Mutating a nanobody against a FabA-like domain protein

A helical glutamate stood out on one side of this binding site, a negative charge in a surface otherwise rich in leucines and prolines. The target was a FabA-like domain protein from Massilia, possibly one domain of a longer chain, and the binder was a nanobody. Every structure and outcome here came from computation, with each effect judged by comparing predicted complexes, and nothing was measured.

Target sequence: MRDIDAPSLPPLRRAEIERLLPIAPEWILVERVVECRPPDYIRTCRRIEAGDAFVAAHVPGGAQSLRESVLIEFAQQSAYLLALLSRTEHDGASQPRPPERCSAQFLAPACVGELLVAEVTLDDTADGVVLHDATLSCDERIVCRVRMFAAPDPSAKRRVKSPASRVTAWEGRARRRDIPGAD

Starting nanobody: QVQLVESGGGLVQAGDSLRLSCAASGRTSGLWMMAWFRQAPGKEREFVAAILLSVDLTYYADSVRGRFTISKDNAKNTVNLRMNSLKSEDTAIYYCAALRLGRGANVYEPESYHYWGQGTQVTVSS

Residues are numbered sequentially along each chain, without an antibody numbering scheme. The glutamate, target E89, began beside binder L31 in CDR1 and L53 in CDR2. Binder W32 lay against target L9 and P38, while CDR3 reached target S8, P10 and P39. Each design was built on, and compared with, the best one so far, called the working design.

When S54->R was introduced into the starting nanobody, predicted binding improved. The CDR2 serine had rested against target R87 and hydrogen-bonded to its backbone. The arginine extended along target R87, T88 and E89, bonding to the backbone of T88 instead. Its extra reach apparently outweighed bringing two positive charges together, and it entered the working design.

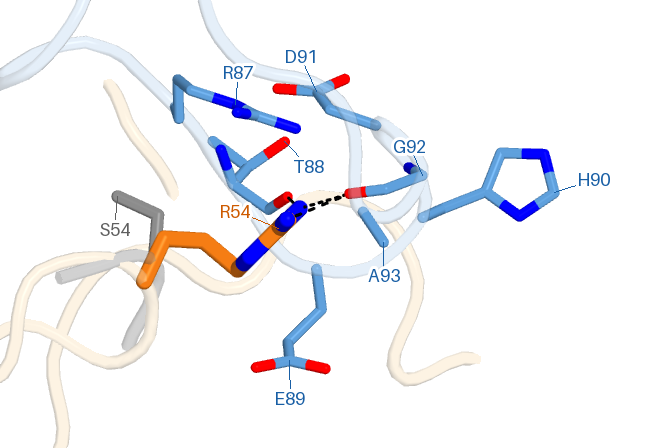
S54->R near target R87, T88 and E89, with the old side chain gray, the new one orange and target residues blue. Throughout, dashed lines are the polar contacts of just the one model drawn; the description keeps to bonds found in a majority of the models.

The predicted outcome for L57->K + G104->S was a large loss, with no reliable placement on the target. In CDR2, L57 had nestled against target L12 and E16, while G104 in CDR3 only grazed target S8. Lysine might seem a good partner for E16, but it also puts charge beside a leucine. Either mutation could have been responsible.

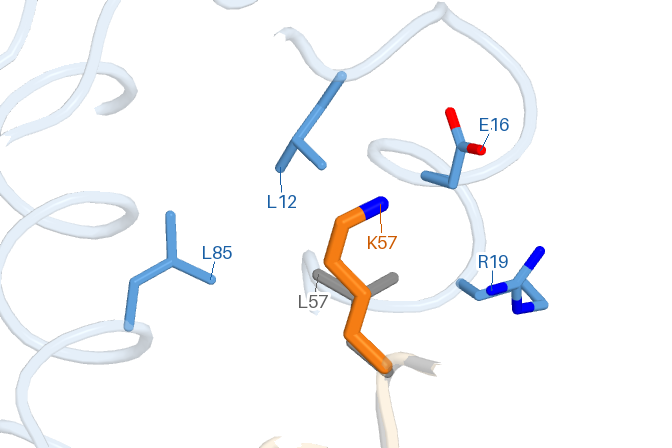
L57->K, laid onto the earlier design's pose, near target L12, E16, R19 and L85.

In this binder, W32->G + R54->W sharply reduced predicted binding, leaving the complex uncertain. W32 had covered target L9, P38 and T88 and hydrogen-bonded to the backbone of L85, none of which a glycine can do through a side chain. Position 54 meanwhile traded a flexible, charged group for a rigid ring. Both were plausible costs.

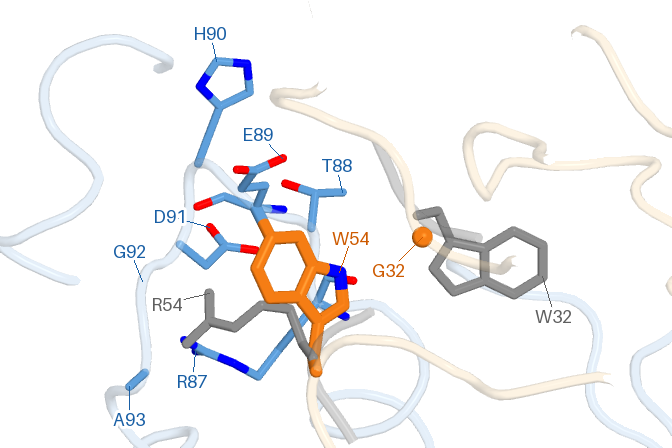
R54->W + W32->G, with target residues R87 through A93.

With L53->I + V55->A + G104->V + N106->D, modelled binding declined steeply and no dependable binding mode emerged. Binder L53 had leaned on target E89, and V55 on target L20 and L84. Alanine offers those leucines less hydrophobic surface, but CDR3 also lost a flexible glycine and gained a charge at position 106, which had no stable contact. The effects could not be separated.

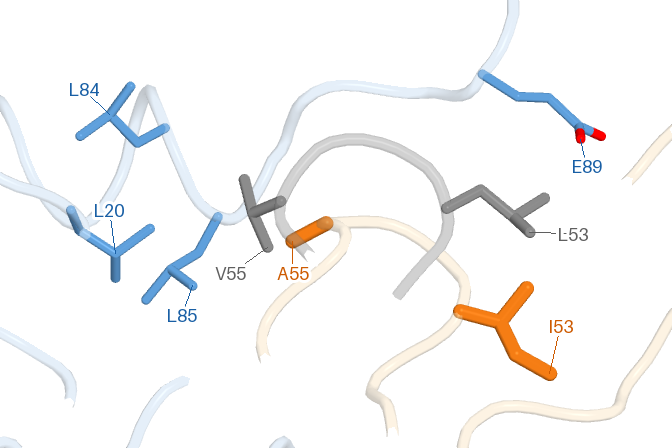
V55->A + L53->I near target L20, L84, L85 and E89.

The computed result for L53->V + V55->P + L101->N + N106->S was a heavy loss, again without a trustworthy complex. L101 in CDR3 had sat among target P38, P39, S86 and T88, where a polar asparagine probably suits the proline rings poorly. Shortening residue 53 and constraining CDR2 with proline could also have disturbed the fit against target E89, L20 and L84.

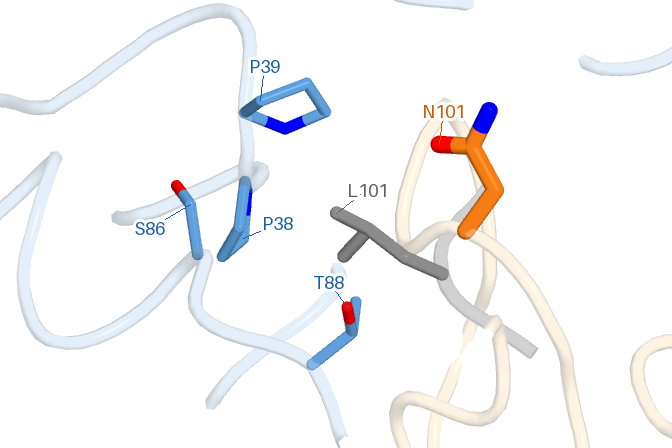
L101->N near target P38, P39, S86 and T88.

R54->K + L57->V greatly weakened predicted binding, and the nanobody's position became unclear. Both look conservative. Yet lysine lacks the broad hydrogen-bonding head of the arginine that had lain along target R87 to E89, and valine is shorter than the leucine that had reached target L12 and E16.

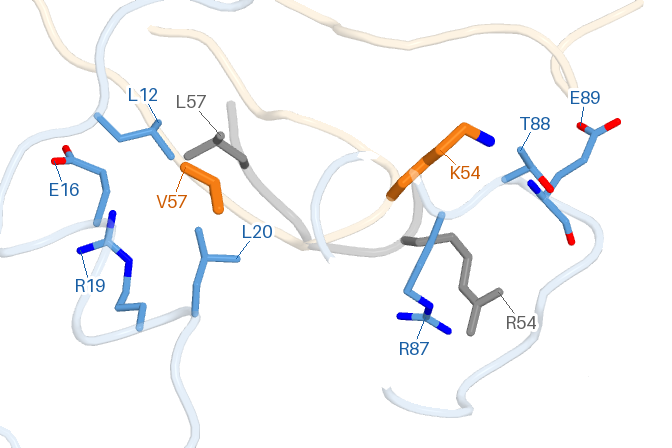
R54->K + L57->V near target L12, E16, L20 and R87 to E89.

When S29->G + H114->N was introduced, predicted binding improved. S29 in CDR1 had rested on target H90, whereas the glycine's backbone hydrogen-bonded to target T88, E89 and H90, although binder G30 gave up its bond to E89. Binder R54 now formed a salt bridge with E89 and escaped the charge of R87, and L57 reached target L20. Position 114 in CDR3 went from no stable contact to brushing target R2. Glycine's flexibility may have let CDR1 settle closer, though neither mutation was tested alone. Both were kept.

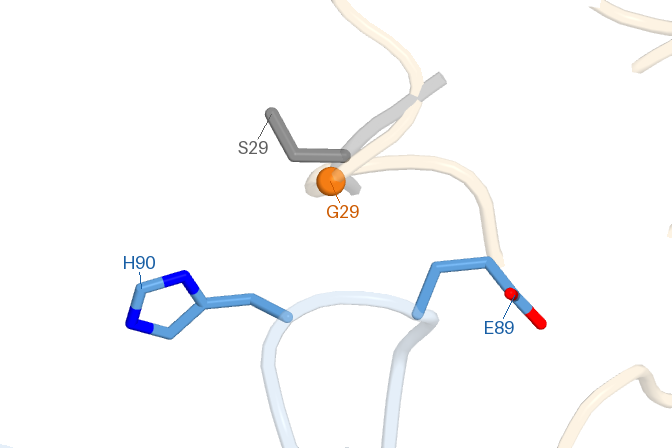
S29->G beside target E89 and H90.

The modelled outcome for L31->T + G104->Y was a large loss, with no convincing arrangement of the two chains. L31 had bonded to target E89 backbone to backbone, and G104 lightly touched target R2, D3 and I4. A beta-branched threonine could have distorted CDR1, or a bulky tyrosine could have crowded CDR3.

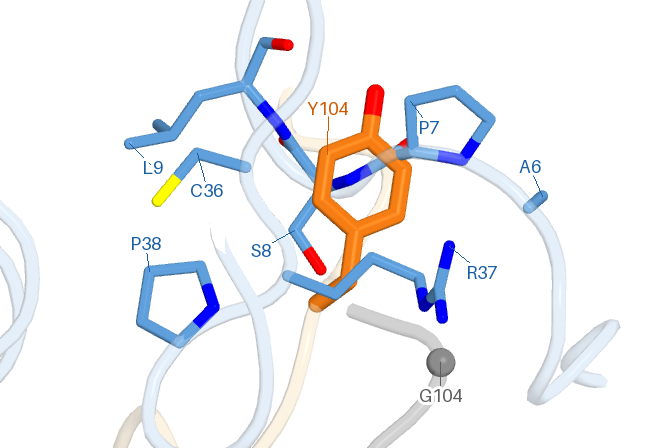
G104->Y, laid onto the earlier design's pose, near target A6 to L9 and C36 to P38.

G30->S did not appreciably alter predicted binding. Glycine and serine alike only skimmed target T88, so this CDR1 position seemed to have room for a small side chain. Binder R54 gained a backbone bond to target R87 but again approached its charge, and binder R103 lost a backbone bond to target R2. The working design kept G30.

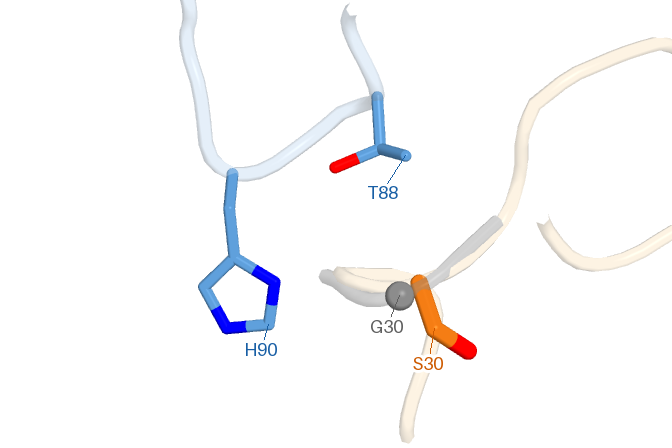
G30->S near target T88 and H90.

With D56->W in the working design, expected binding declined. The backbone of this CDR2 aspartate had hydrogen-bonded to target R19, which the tryptophan scarcely touched. The salt bridge from binder R54 to target E89 also disappeared, as did bonds from binder R103 and A105 to target R2 and S8. The large ring may have shifted the whole nanobody.

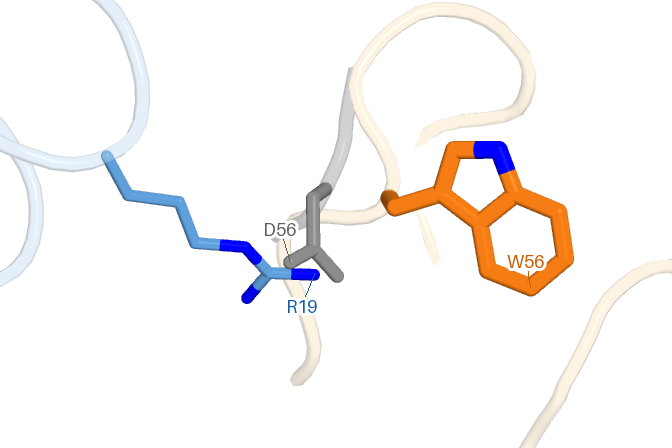
D56->W beside target R19.

The predicted outcome for Y59->W was a wash. Either aromatic ring at this CDR2 position lay against target L9 and P10, suggesting that tyrosine already supplied enough nonpolar surface. Binder R103 lost its bond to target R2, and the mutation was set aside.

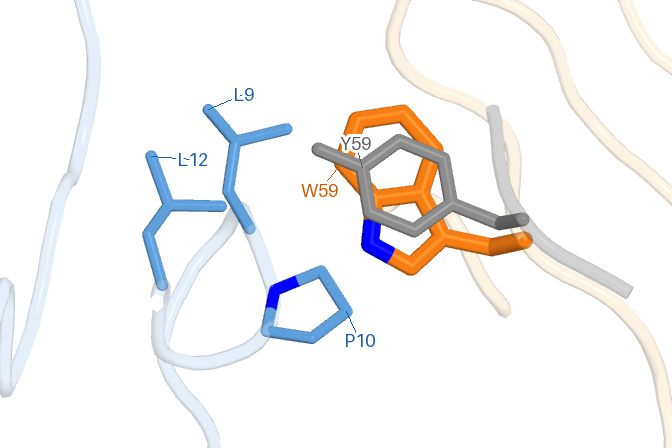
Y59->W near target L9, P10 and L12.

G30->S + Y108->L left modelled binding about the same. Serine again just brushed target T88, and leucine replaced tyrosine against target P10, so this CDR3 contact did not appear to need a ring. Binder V107 gained contact with target L9, while L57 slipped off target L20 and R103 lost its bond to target R2. The working design was unchanged.

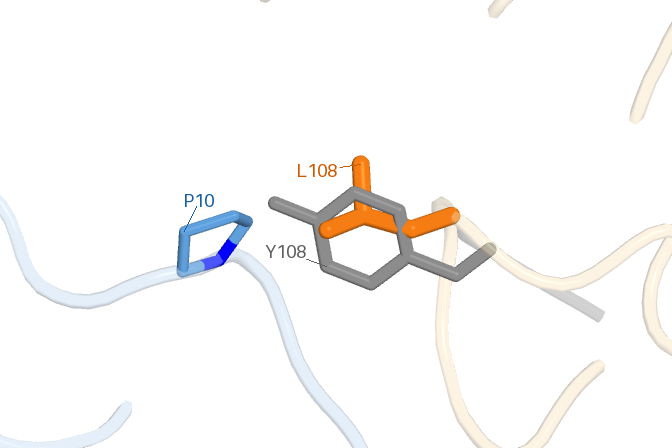
Y108->L beside target P10.

When G29->T + M33->V was introduced, predicted binding held steady, and neither was kept. Threonine rested on target H90 without the glycine's backbone bonds, and residue 33 in CDR1 lost its faint touch on target L9. Binder R54 exchanged its salt bridge to target E89 for a bond to the T88 backbone, while binder G30 bonded to E89 again. CDR1 and CDR2 apparently had more than one workable arrangement here.

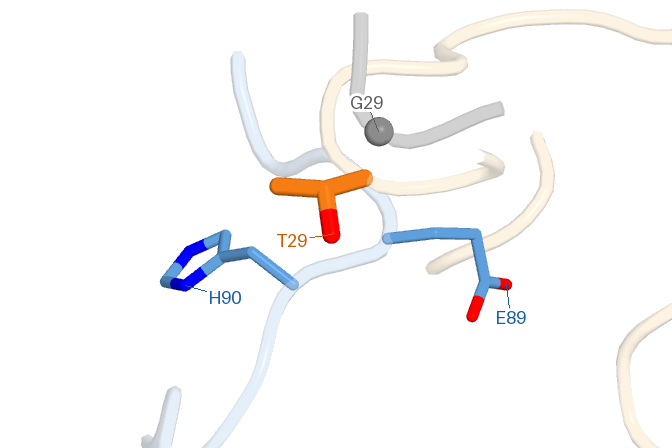
G29->T beside target E89 and H90.

The computed outcome for L57->V alone was a large loss. Leucine had spanned target L12, E16 and L20, but valine reached only L20. Binder R54 lost its salt bridge, and the bonds from CDR3 to target R2 and S8 vanished. Leucine's length therefore seemed to help seat the whole binder, and this mutation could have been enough to explain the earlier R54->K + L57->V result.

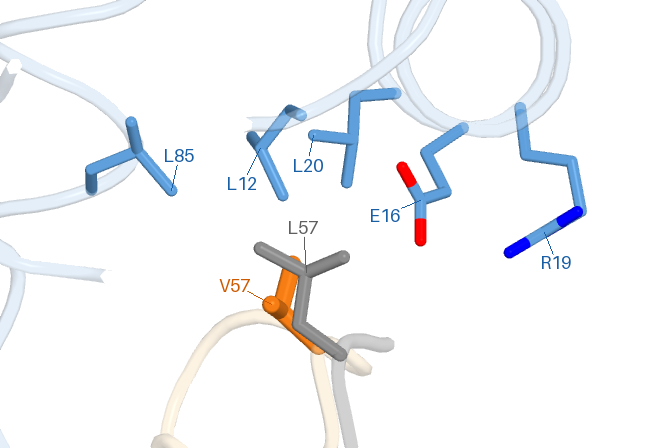
L57->V near target L12, E16, R19, L20 and L85.

G29->A + G30->K + L53->M + Y108->W severely reduced predicted binding, and no credible complex formed. Positions 29, 30 and 53 had all faced the target stretch from T88 to H90, and Y108 had covered target P10. Replacing two adjacent glycines may have stiffened or crowded CDR1, but no single cause could be identified.

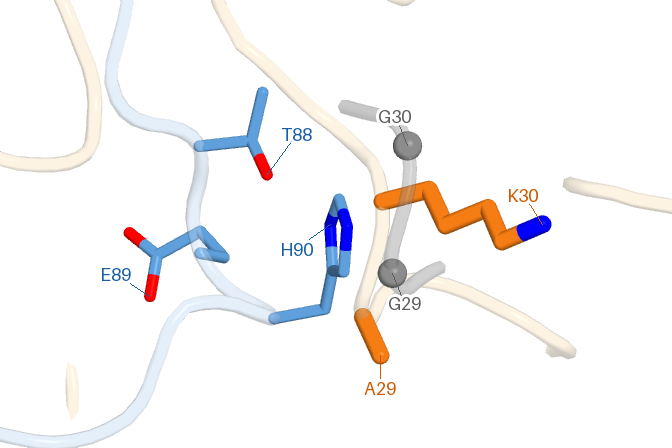
G29->A + G30->K near target T88, E89 and H90.

When G30->S + M33->A + Y59->W + N106->R was introduced, predicted binding improved. S30 still grazed target T88, W59 still covered target L9 and P10, and residue 33 withdrew from L9. R106 extended the asparagine's light contact with target P7 and S8 to A6. Binder V55 gained target L85 and V107 gained L9, suggesting a snugger hydrophobic fit, although R103 lost its bond to target R2. G30->S and Y59->W had each been neutral alone, so the gain probably involved the other mutations or the combination. All four were carried forward.

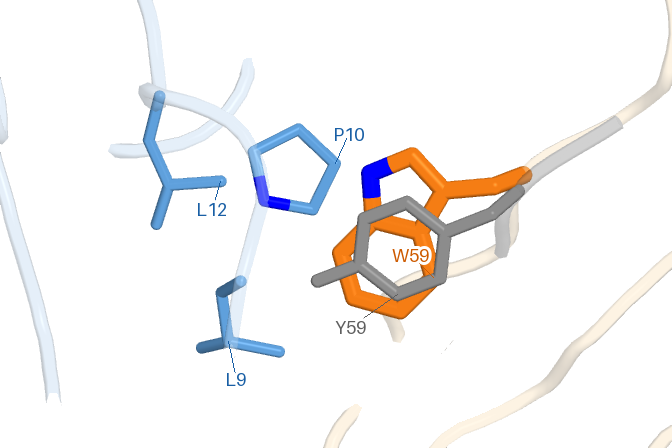
Y59->W near target L9, P10 and L12.

The predicted outcome for Y108->L, against this new working design, was a gain, and it was kept. Leucine lay against target P10 just as tyrosine had, so the contacts did not explain the improvement. The same mutation had made no difference when paired with G30->S earlier, which suggests that its value depended on the surrounding sequence.

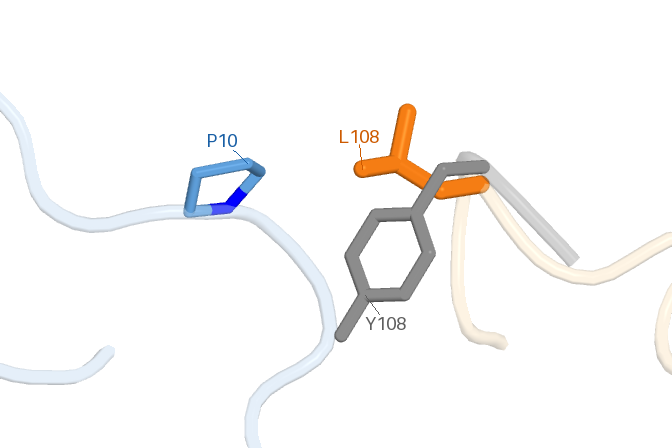
Y108->L against target P10.

This last design was the best overall, with a confidently modelled interface and far better predicted binding than the start. It carried S29->G + G30->S + M33->A + S54->R + Y59->W + N106->R + Y108->L + H114->N.

Final nanobody: QVQLVESGGGLVQAGDSLRLSCAASGRTGSLWAMAWFRQAPGKEREFVAAILLRVDLTWYADSVRGRFTISKDNAKNTVNLRMNSLKSEDTAIYYCAALRLGRGARVLEPESYNYWGQGTQVTVSS

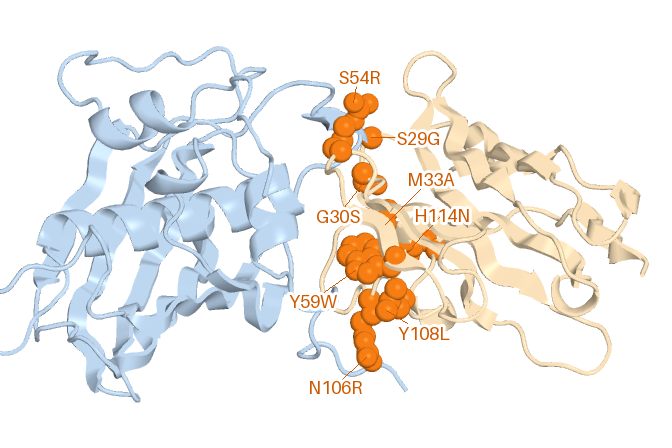
The whole final complex, with the target pale blue, the binder pale orange and side chains that differ from the start as orange spheres.

Taken together, the predictions favored a binder that combined polar contacts around target E89 with hydrophobic cover nearby. Arginine suited binder position 54, and in the final model both it and framework K72 formed salt bridges with E89. The backbones of binder G29 and L31 bonded to the same stretch, although threonine at 29 was tolerated alongside M33->V.

The clearest hydrophobic preference was leucine at binder position 57, against target L12, E16 and L20. Target L9 and P10 accepted tyrosine or tryptophan at 59, and in the final sequence leucine was favored at 108. Binder W32 on target L9 and P38, V55 on L20, L84 and L85, and L101 on P38 and P39 also appeared to need nonpolar side chains, though they were only ever changed alongside other residues.

The predictions argued most directly against shortening L57 to valine or putting tryptophan at 56. Every design that replaced L53 or G104 also fared much worse in the models, always with other mutations present, so both are best left alone until tested singly.